Student: A lone cysteine sits among the helical residues of this site on the dynein light chain of Ascaridoidea.

The target's sequence is: MEQKLRVSLTVSKMTSDMEQDAIACAKIAAVKYQSKSDIAAYVREQFDKRYMPRWHCIVADDFGYSVVPDPMNYICFELGSYGVLLFKSG

The starting nanobody is: QVQLVESGGGVVQAGGSLRLSCAASGSDFTLIFMAWYRQAPGNVRRLVAAIMAASGATNYEDSVRGRFTISRDNAENTVSLQMNSLKPEDTAIYYCNVNYYDRVTKEYEESWGQGTQVTVSS

How do they meet?

Tutor: Every structure and outcome here is computed, not measured. Numbering runs sequentially along each chain, without an antibody scheme. The binder's Ile32 and Phe33 in CDR1, with Ala50 and Met52 in CDR2, cover a target helix from Gln20 to Ile28. Its Tyr108, in CDR3, reaches target Val7, Glu19 and Ile23.

Student: How is binding affected by the nanobody mutations Asn59Leu and Tyr108Trp?

Tutor: Very negatively, the predictions say. Binder Asn59, in CDR2, hydrogen-bonds to target Lys32 and Tyr42, and binder Tyr108 to target Glu19. Leucine's side chain cannot make such bonds, and tryptophan lacks tyrosine's hydroxyl. Either may matter, but the candidate has no reliable placement to inspect.

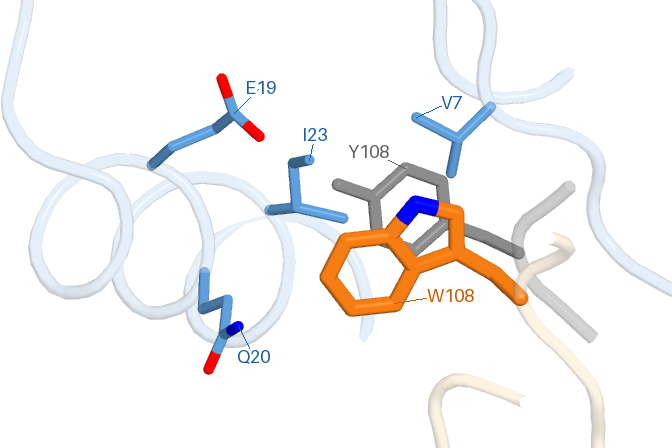
Tyr108Trp near target Val7, Glu19 and Ile23, with the old side chain gray, the new one orange and target residues blue. Each close-up shows one of several predicted models, with close polar atoms joined by dashes; the discussion ignores those that don't recur across predictions.

Student: Is it correct to say that Ala54Gly, Ser55Trp and Asn59His together outperform the baseline?

Tutor: Correct; they are predicted to, and this candidate becomes the baseline. In CDR2, serine at 55 touches only target Arg50, whereas tryptophan also reaches Asp21 and Gln46, plausibly burying more surface. Histidine keeps the hydrogen bond to target Tyr42 but loses Lys32, and glycine makes no lasting contact. The three share the credit.

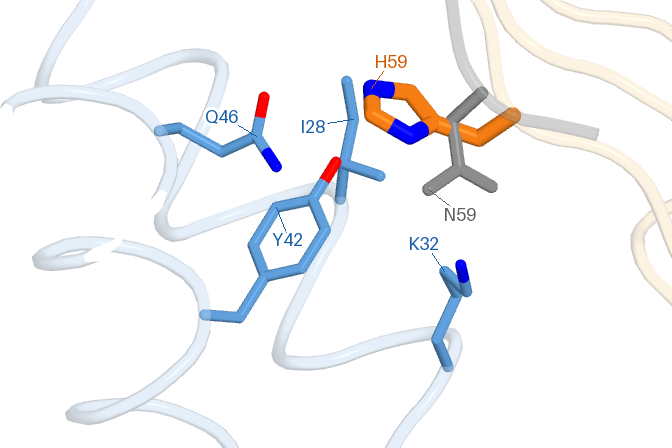
Asn59His near target Ile28, Lys32 and Tyr42.

Student: Do Ile32Ser and Trp55Thr bring about stronger binding?

Tutor: No, predicted binding weakens greatly. The isoleucine lies against target Gln20, Ile23 and Ala24, and the tryptophan spans target Asp21 to Arg50. Small polar replacements probably leave both patches uncovered, though the new arrangement is uncertain.

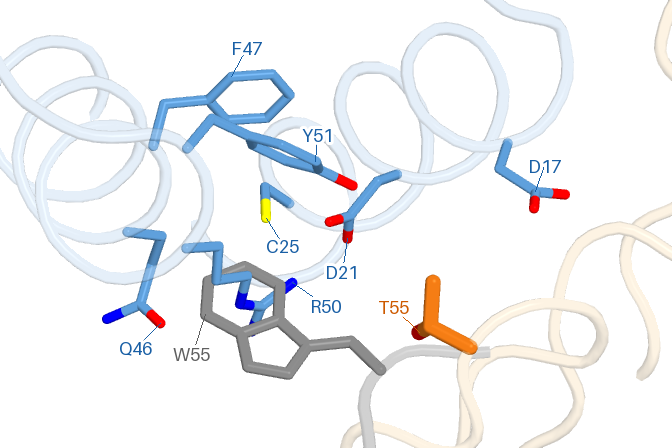
Trp55Thr near target Asp21, Gln46 and Arg50.

Student: Assume Glu107Asp and Tyr108Lys are introduced. Is binding predicted to drop?

Tutor: Yes, steeply, with no dependable docking. Binder Glu107 only grazes target Val7, so I suspect the tyrosine's loss. Lysine might pair with target Glu19, but offers no ring to lay against Val7 and Ile23.

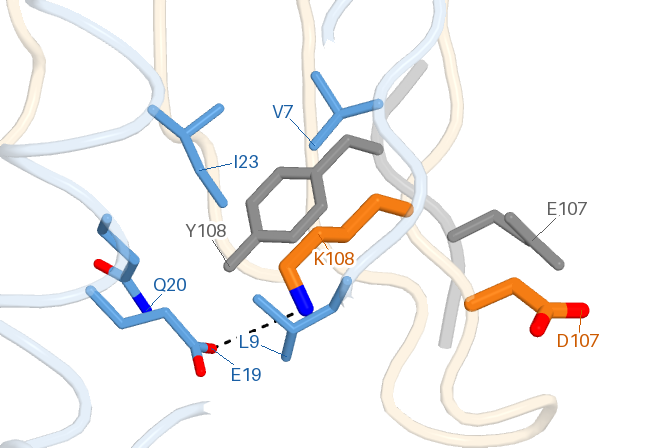
Tyr108Lys and Glu107Asp near target Val7, Glu19 and Ile23.

Student: Rate Ile32Ala, Phe33His and Tyr108Arg as positive, negative or null for affinity.

Tutor: Strongly negative, by prediction. The phenylalanine rests on target Ala24, Lys27 and Ile28. All three mutations shrink a packing side chain or make it more polar, which probably suits this helix poorly. Where the candidate would sit is unclear.

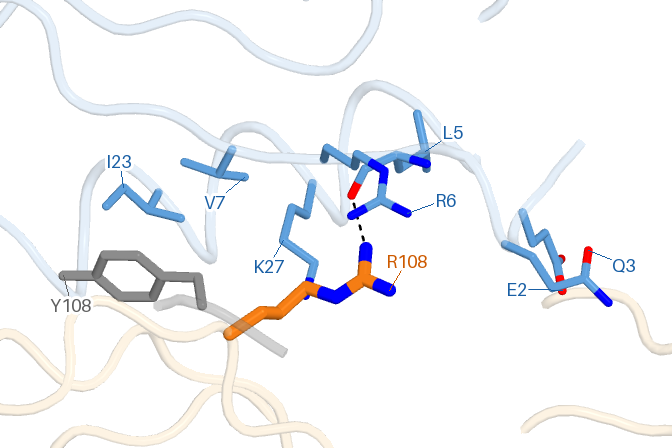
Tyr108Arg near target Val7, Ile23 and Lys27.

Student: How is binding affected by Phe33Leu and Ala50Ile?

Tutor: Positively, in the predictions, so both join the baseline. Leucine keeps only target Lys27, while isoleucine extends alanine's contact with target Ile28 to Val31. Binder Trp55 gains a hydrogen bond to target Asp21 and contact with Phe47, and binder His59 reaches target Val31. Trimming one side chain while enlarging the other may seat CDR2 better.

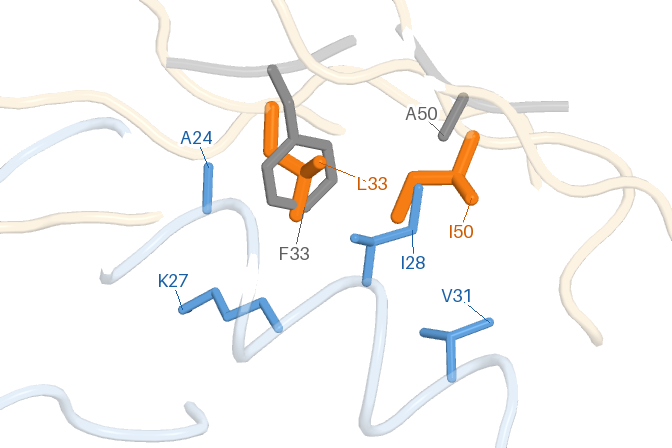
Phe33Leu and Ala50Ile near target Lys27, Ile28 and Val31.

Student: Is it correct that Thr58Phe with Tyr108Arg outperforms this new baseline?

Tutor: Incorrect; it is predicted to underperform. Threonine, in CDR2, only brushes target Ile28, and phenylalanine adds a backbone hydrogen bond to target Lys32. Arginine keeps target Val7 and Ile23 but loses Gln20 and the Glu19 hydrogen bond. Binder Ile50 also loses its packing, and these losses seem to outweigh the gains.

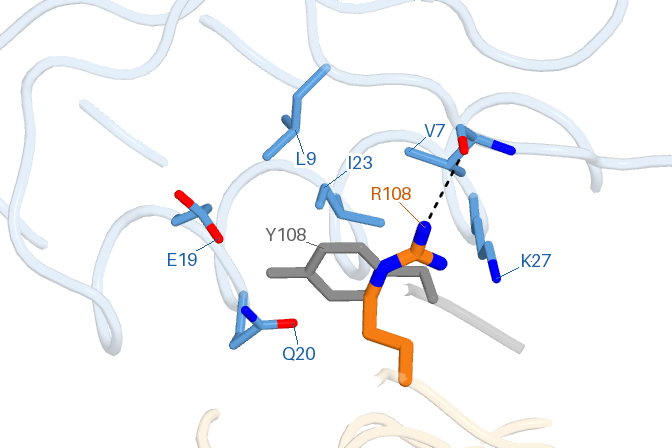
Tyr108Arg near target Val7, Glu19, Gln20 and Ile23.

Student: Do Ile32Asn and Ser111Leu strengthen binding?

Tutor: No; predicted binding about matches the baseline, which stays. Asparagine trades isoleucine's packing for a hydrogen bond to target Gln20, perhaps an even exchange. Binder position 111, in CDR3, has no steady contact either way.

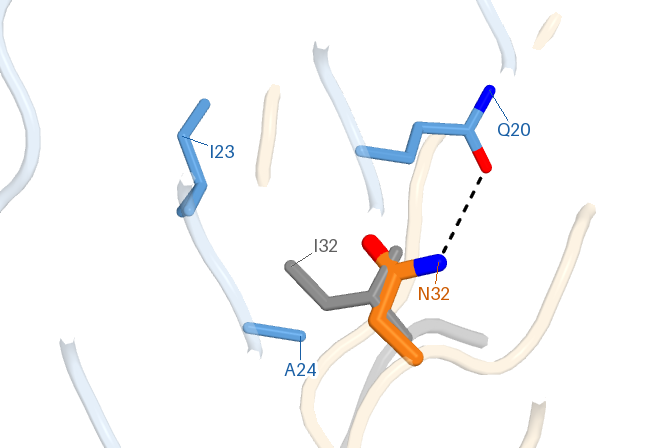
Ile32Asn near target Gln20, Ile23 and Ala24.

Student: Suppose His59Lys and Asn99Tyr go in. Is binding predicted to drop?

Tutor: Yes, it is. Lysine touches target Val31 and Lys32 as histidine does, but brings like charges together. In CDR3, tyrosine gives up asparagine's hydrogen bond to target Lys27 for one to the backbone of Val7. Either change could be the cost.

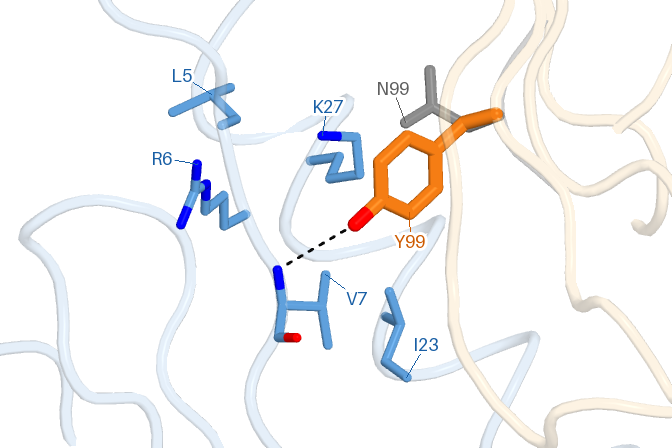
Asn99Tyr near target Val7 and Lys27.

Student: How would you rate Met52Leu with Trp55Ser for affinity?

Tutor: Very negative, most likely, and no convincing complex is predicted. Methionine lies on target Asp21, Ala24 and Cys25, and tryptophan now also covers that cysteine. A branched leucine and a tiny serine probably cannot fill the same space.

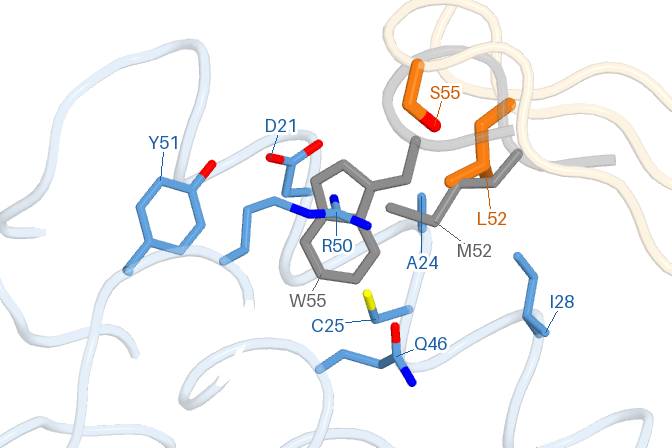
Trp55Ser and Met52Leu near target Asp21, Cys25 and Arg50.

Student: How do Met52Ala, Trp55Ser and Lys106Arg affect binding?

Tutor: Very negatively, as modelled. Alanine merely skims target Ala24 and Ile28, and serine target Arg50, so the packing around Cys25 disappears. That is the likely cause, since binder position 106, in CDR3, holds no contact before or after.

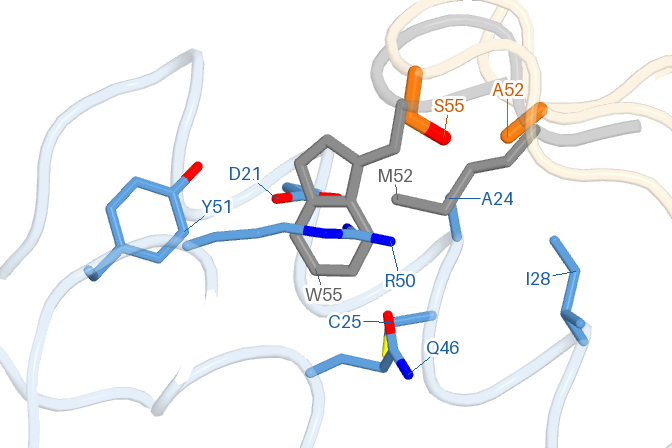
Trp55Ser and Met52Ala near target Ala24, Cys25 and Arg50.

Student: Is it fair to say Ile50Phe with Glu110Asn beats the baseline?

Tutor: No; it is predicted to fall far short. Phenylalanine keeps target Ile28 but swaps Val31 for Lys32, and binder His59 loses target Val31 too. The ring may be too bulky here. Binder position 110, in CDR3, makes no steady contact in either form.

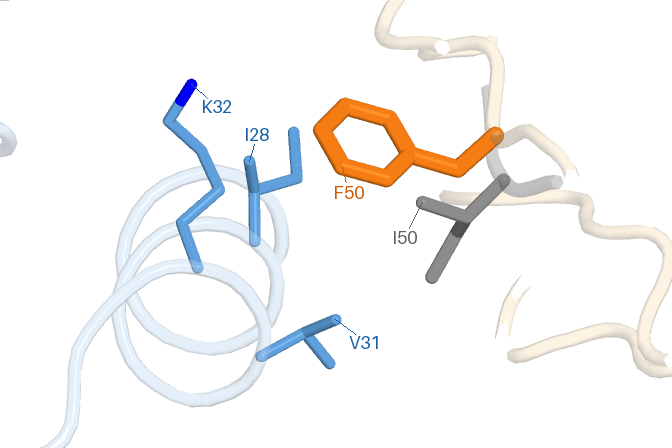
Ile50Phe near target Ile28, Val31 and Lys32.

Student: Do Leu33Phe, Ile50Ala and Trp55Ser give stronger binding?

Tutor: No, computed binding weakens sharply. All three restore starting residues. Phenylalanine regains target Ala24, but alanine falls short of Val31, and serine keeps none of tryptophan's contacts. One recovered contact apparently cannot repay that much CDR2 packing.

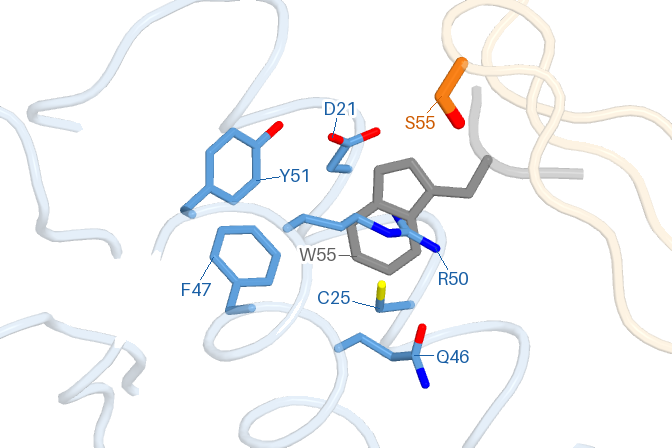
Trp55Ser near target Asp21, Phe47 and Arg50.

Student: With Gly54Phe, Glu110Gly and Ser111Pro, is binding predicted to drop?

Tutor: Yes, heavily, leaving no trustworthy placement. The contacts don't explain it, since binder Gly54 hardly meets target Asp21 and the other two hold nothing. Crowding beside binder Trp55 or a distorted CDR3 backbone is possible.

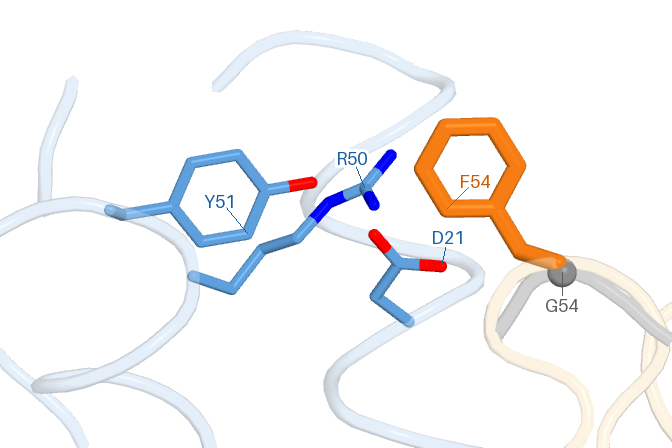
Gly54Phe near target Asp21, Arg50 and Tyr51.

Student: Are Leu33Phe and Met52Pro positive, negative or null for affinity?

Tutor: Strongly negative is the prediction. Phenylalanine adds target Ala24, but proline touches only Ile28, abandoning methionine's patch. Binder Trp55 loses target Cys25 and its hydrogen bond to Asp21, suggesting that the rigid proline may unsettle the loop.

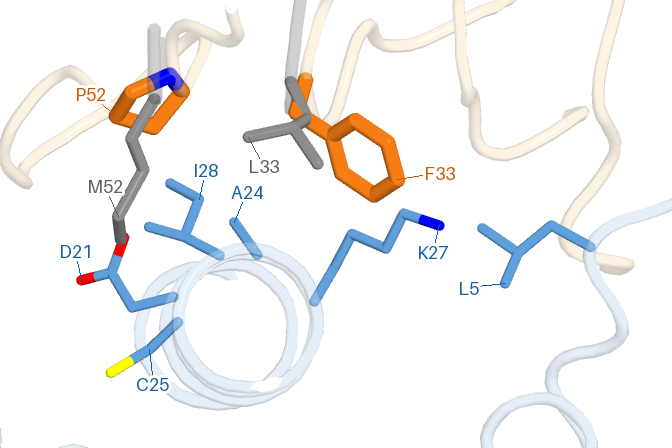
Met52Pro and Leu33Phe near target Asp21, Ala24, Cys25 and Lys27.

Student: How does binding respond to Thr30Leu, Ile50Val and Met52Leu?

Tutor: Very negatively, by prediction. Binder position 30, in CDR1, grazes target Gln20 either way. The shorter valine loses target Val31, while leucine at 52 keeps Ala24 but trades Asp21 and Cys25 for Ile28. Binder Trp55 loses its hydrogen bond as well. Shape seems to matter here beyond hydrophobicity.

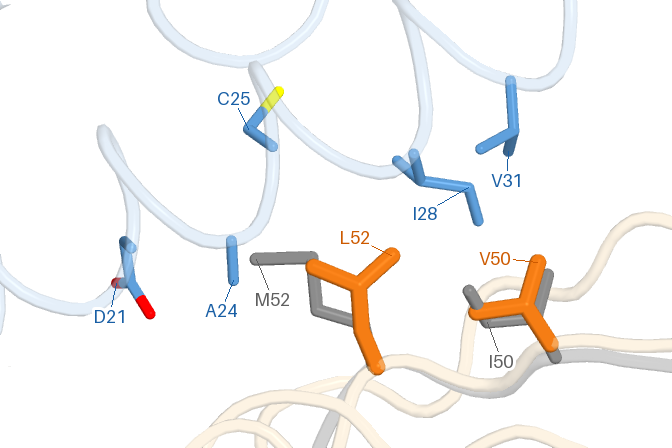
Met52Leu and Ile50Val near target Cys25, Ile28 and Val31.

Student: Is it correct that Leu33Asn, Ile50Pro and Tyr108Phe outperform the baseline?

Tutor: Incorrect; they are expected to do far worse, and the geometry is unresolved. Phenylalanine lacks the hydroxyl for target Glu19, asparagine puts a polar group where leucine meets Lys27, and proline may deform the binder opposite Ile28 and Val31. Their effects can't be separated.

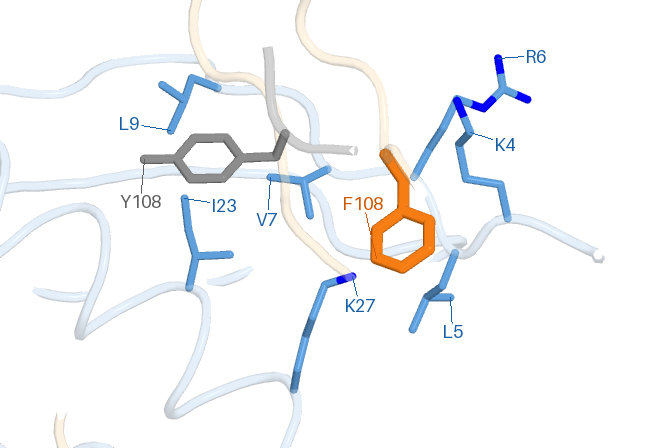
Tyr108Phe, laid onto the earlier design's pose, near target Val7 and Ile23.

Student: Do Ile32Val, Asn99Tyr and Tyr101Phe bring stronger binding?

Tutor: No; predicted binding is about level, so the baseline stays. Valine keeps target Gln20 and Ala24 but loses Ile23. The new tyrosine lies against target Val7, Ile23 and Lys27, perhaps offsetting the loss of asparagine's hydrogen bond and binder Ile50's packing. Binder position 101, in CDR3, remains marginal.

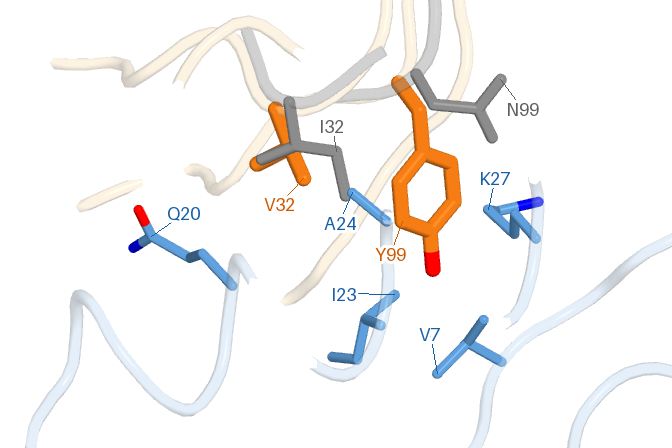
Ile32Val and Asn99Tyr near target Val7, Gln20, Ile23 and Lys27.

Student: Assume Trp55Tyr and Tyr108Ile are introduced. Is a drop predicted?

Tutor: Yes, a large one, with no credible docking. Tyrosine may not reproduce tryptophan's reach from target Asp21 to Phe47, and isoleucine's side chain cannot hydrogen-bond to target Glu19.

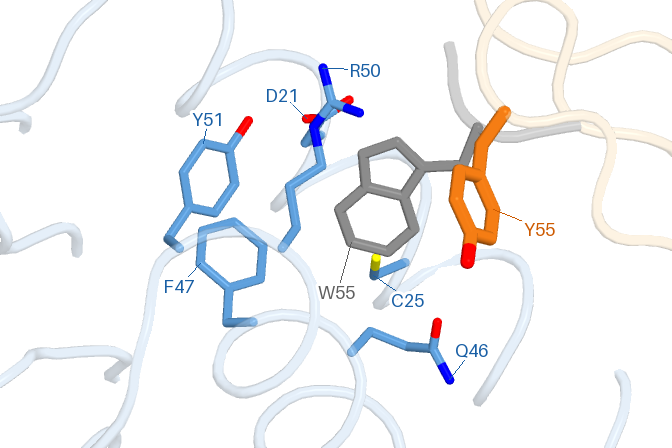
Trp55Tyr near target Asp21, Cys25, Phe47 and Arg50.

Student: Which design comes out best overall?

Tutor: The one carrying Phe33Leu, Ala50Ile, Ala54Gly, Ser55Trp and Asn59His. It is predicted to bind far better than the start, with a confidently modelled interface.

Its sequence is: QVQLVESGGGVVQAGGSLRLSCAASGSDFTLILMAWYRQAPGNVRRLVAIIMAGWGATHYEDSVRGRFTISRDNAENTVSLQMNSLKPEDTAIYYCNVNYYDRVTKEYEESWGQGTQVTVSS

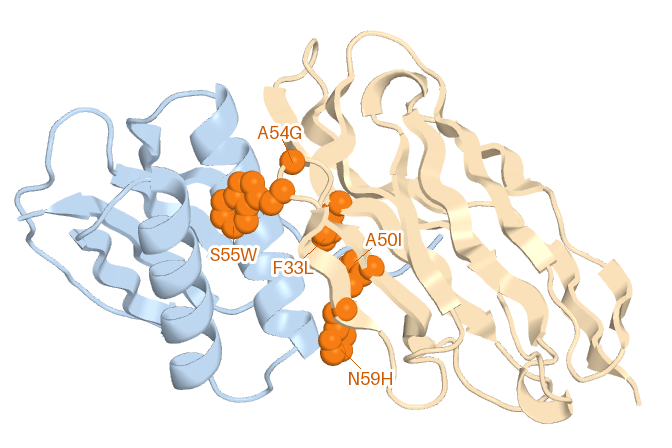
The final complex, with the target pale blue, the binder pale orange and side chains that differ from the start as orange spheres.

Student: What does this target want from a binder?

Tutor: Mutations come in groups here, so single-position preferences are inferences. The predictions favor a closely fitted CDR2: a broad Trp55 that hydrogen-bonds to target Asp21 and covers Cys25, Gln46, Phe47 and Arg50; a flexible Met52 over target Asp21, Ala24 and Cys25; and a medium-sized Ile50 against target Ile28 and Val31, with binder His59 alongside. They also favor binder Leu33 and Asn99 at target Lys27, and binder Tyr108, offering a ring to target Val7 and Ile23 and a hydrogen bond to Glu19.

Binder positions 32 and 99 show some tolerance when new contacts replace old ones. The predictions disfavor every candidate that replaces the binder's Met52, Trp55 or Tyr108, resizes its Ile50, or puts proline into these loops.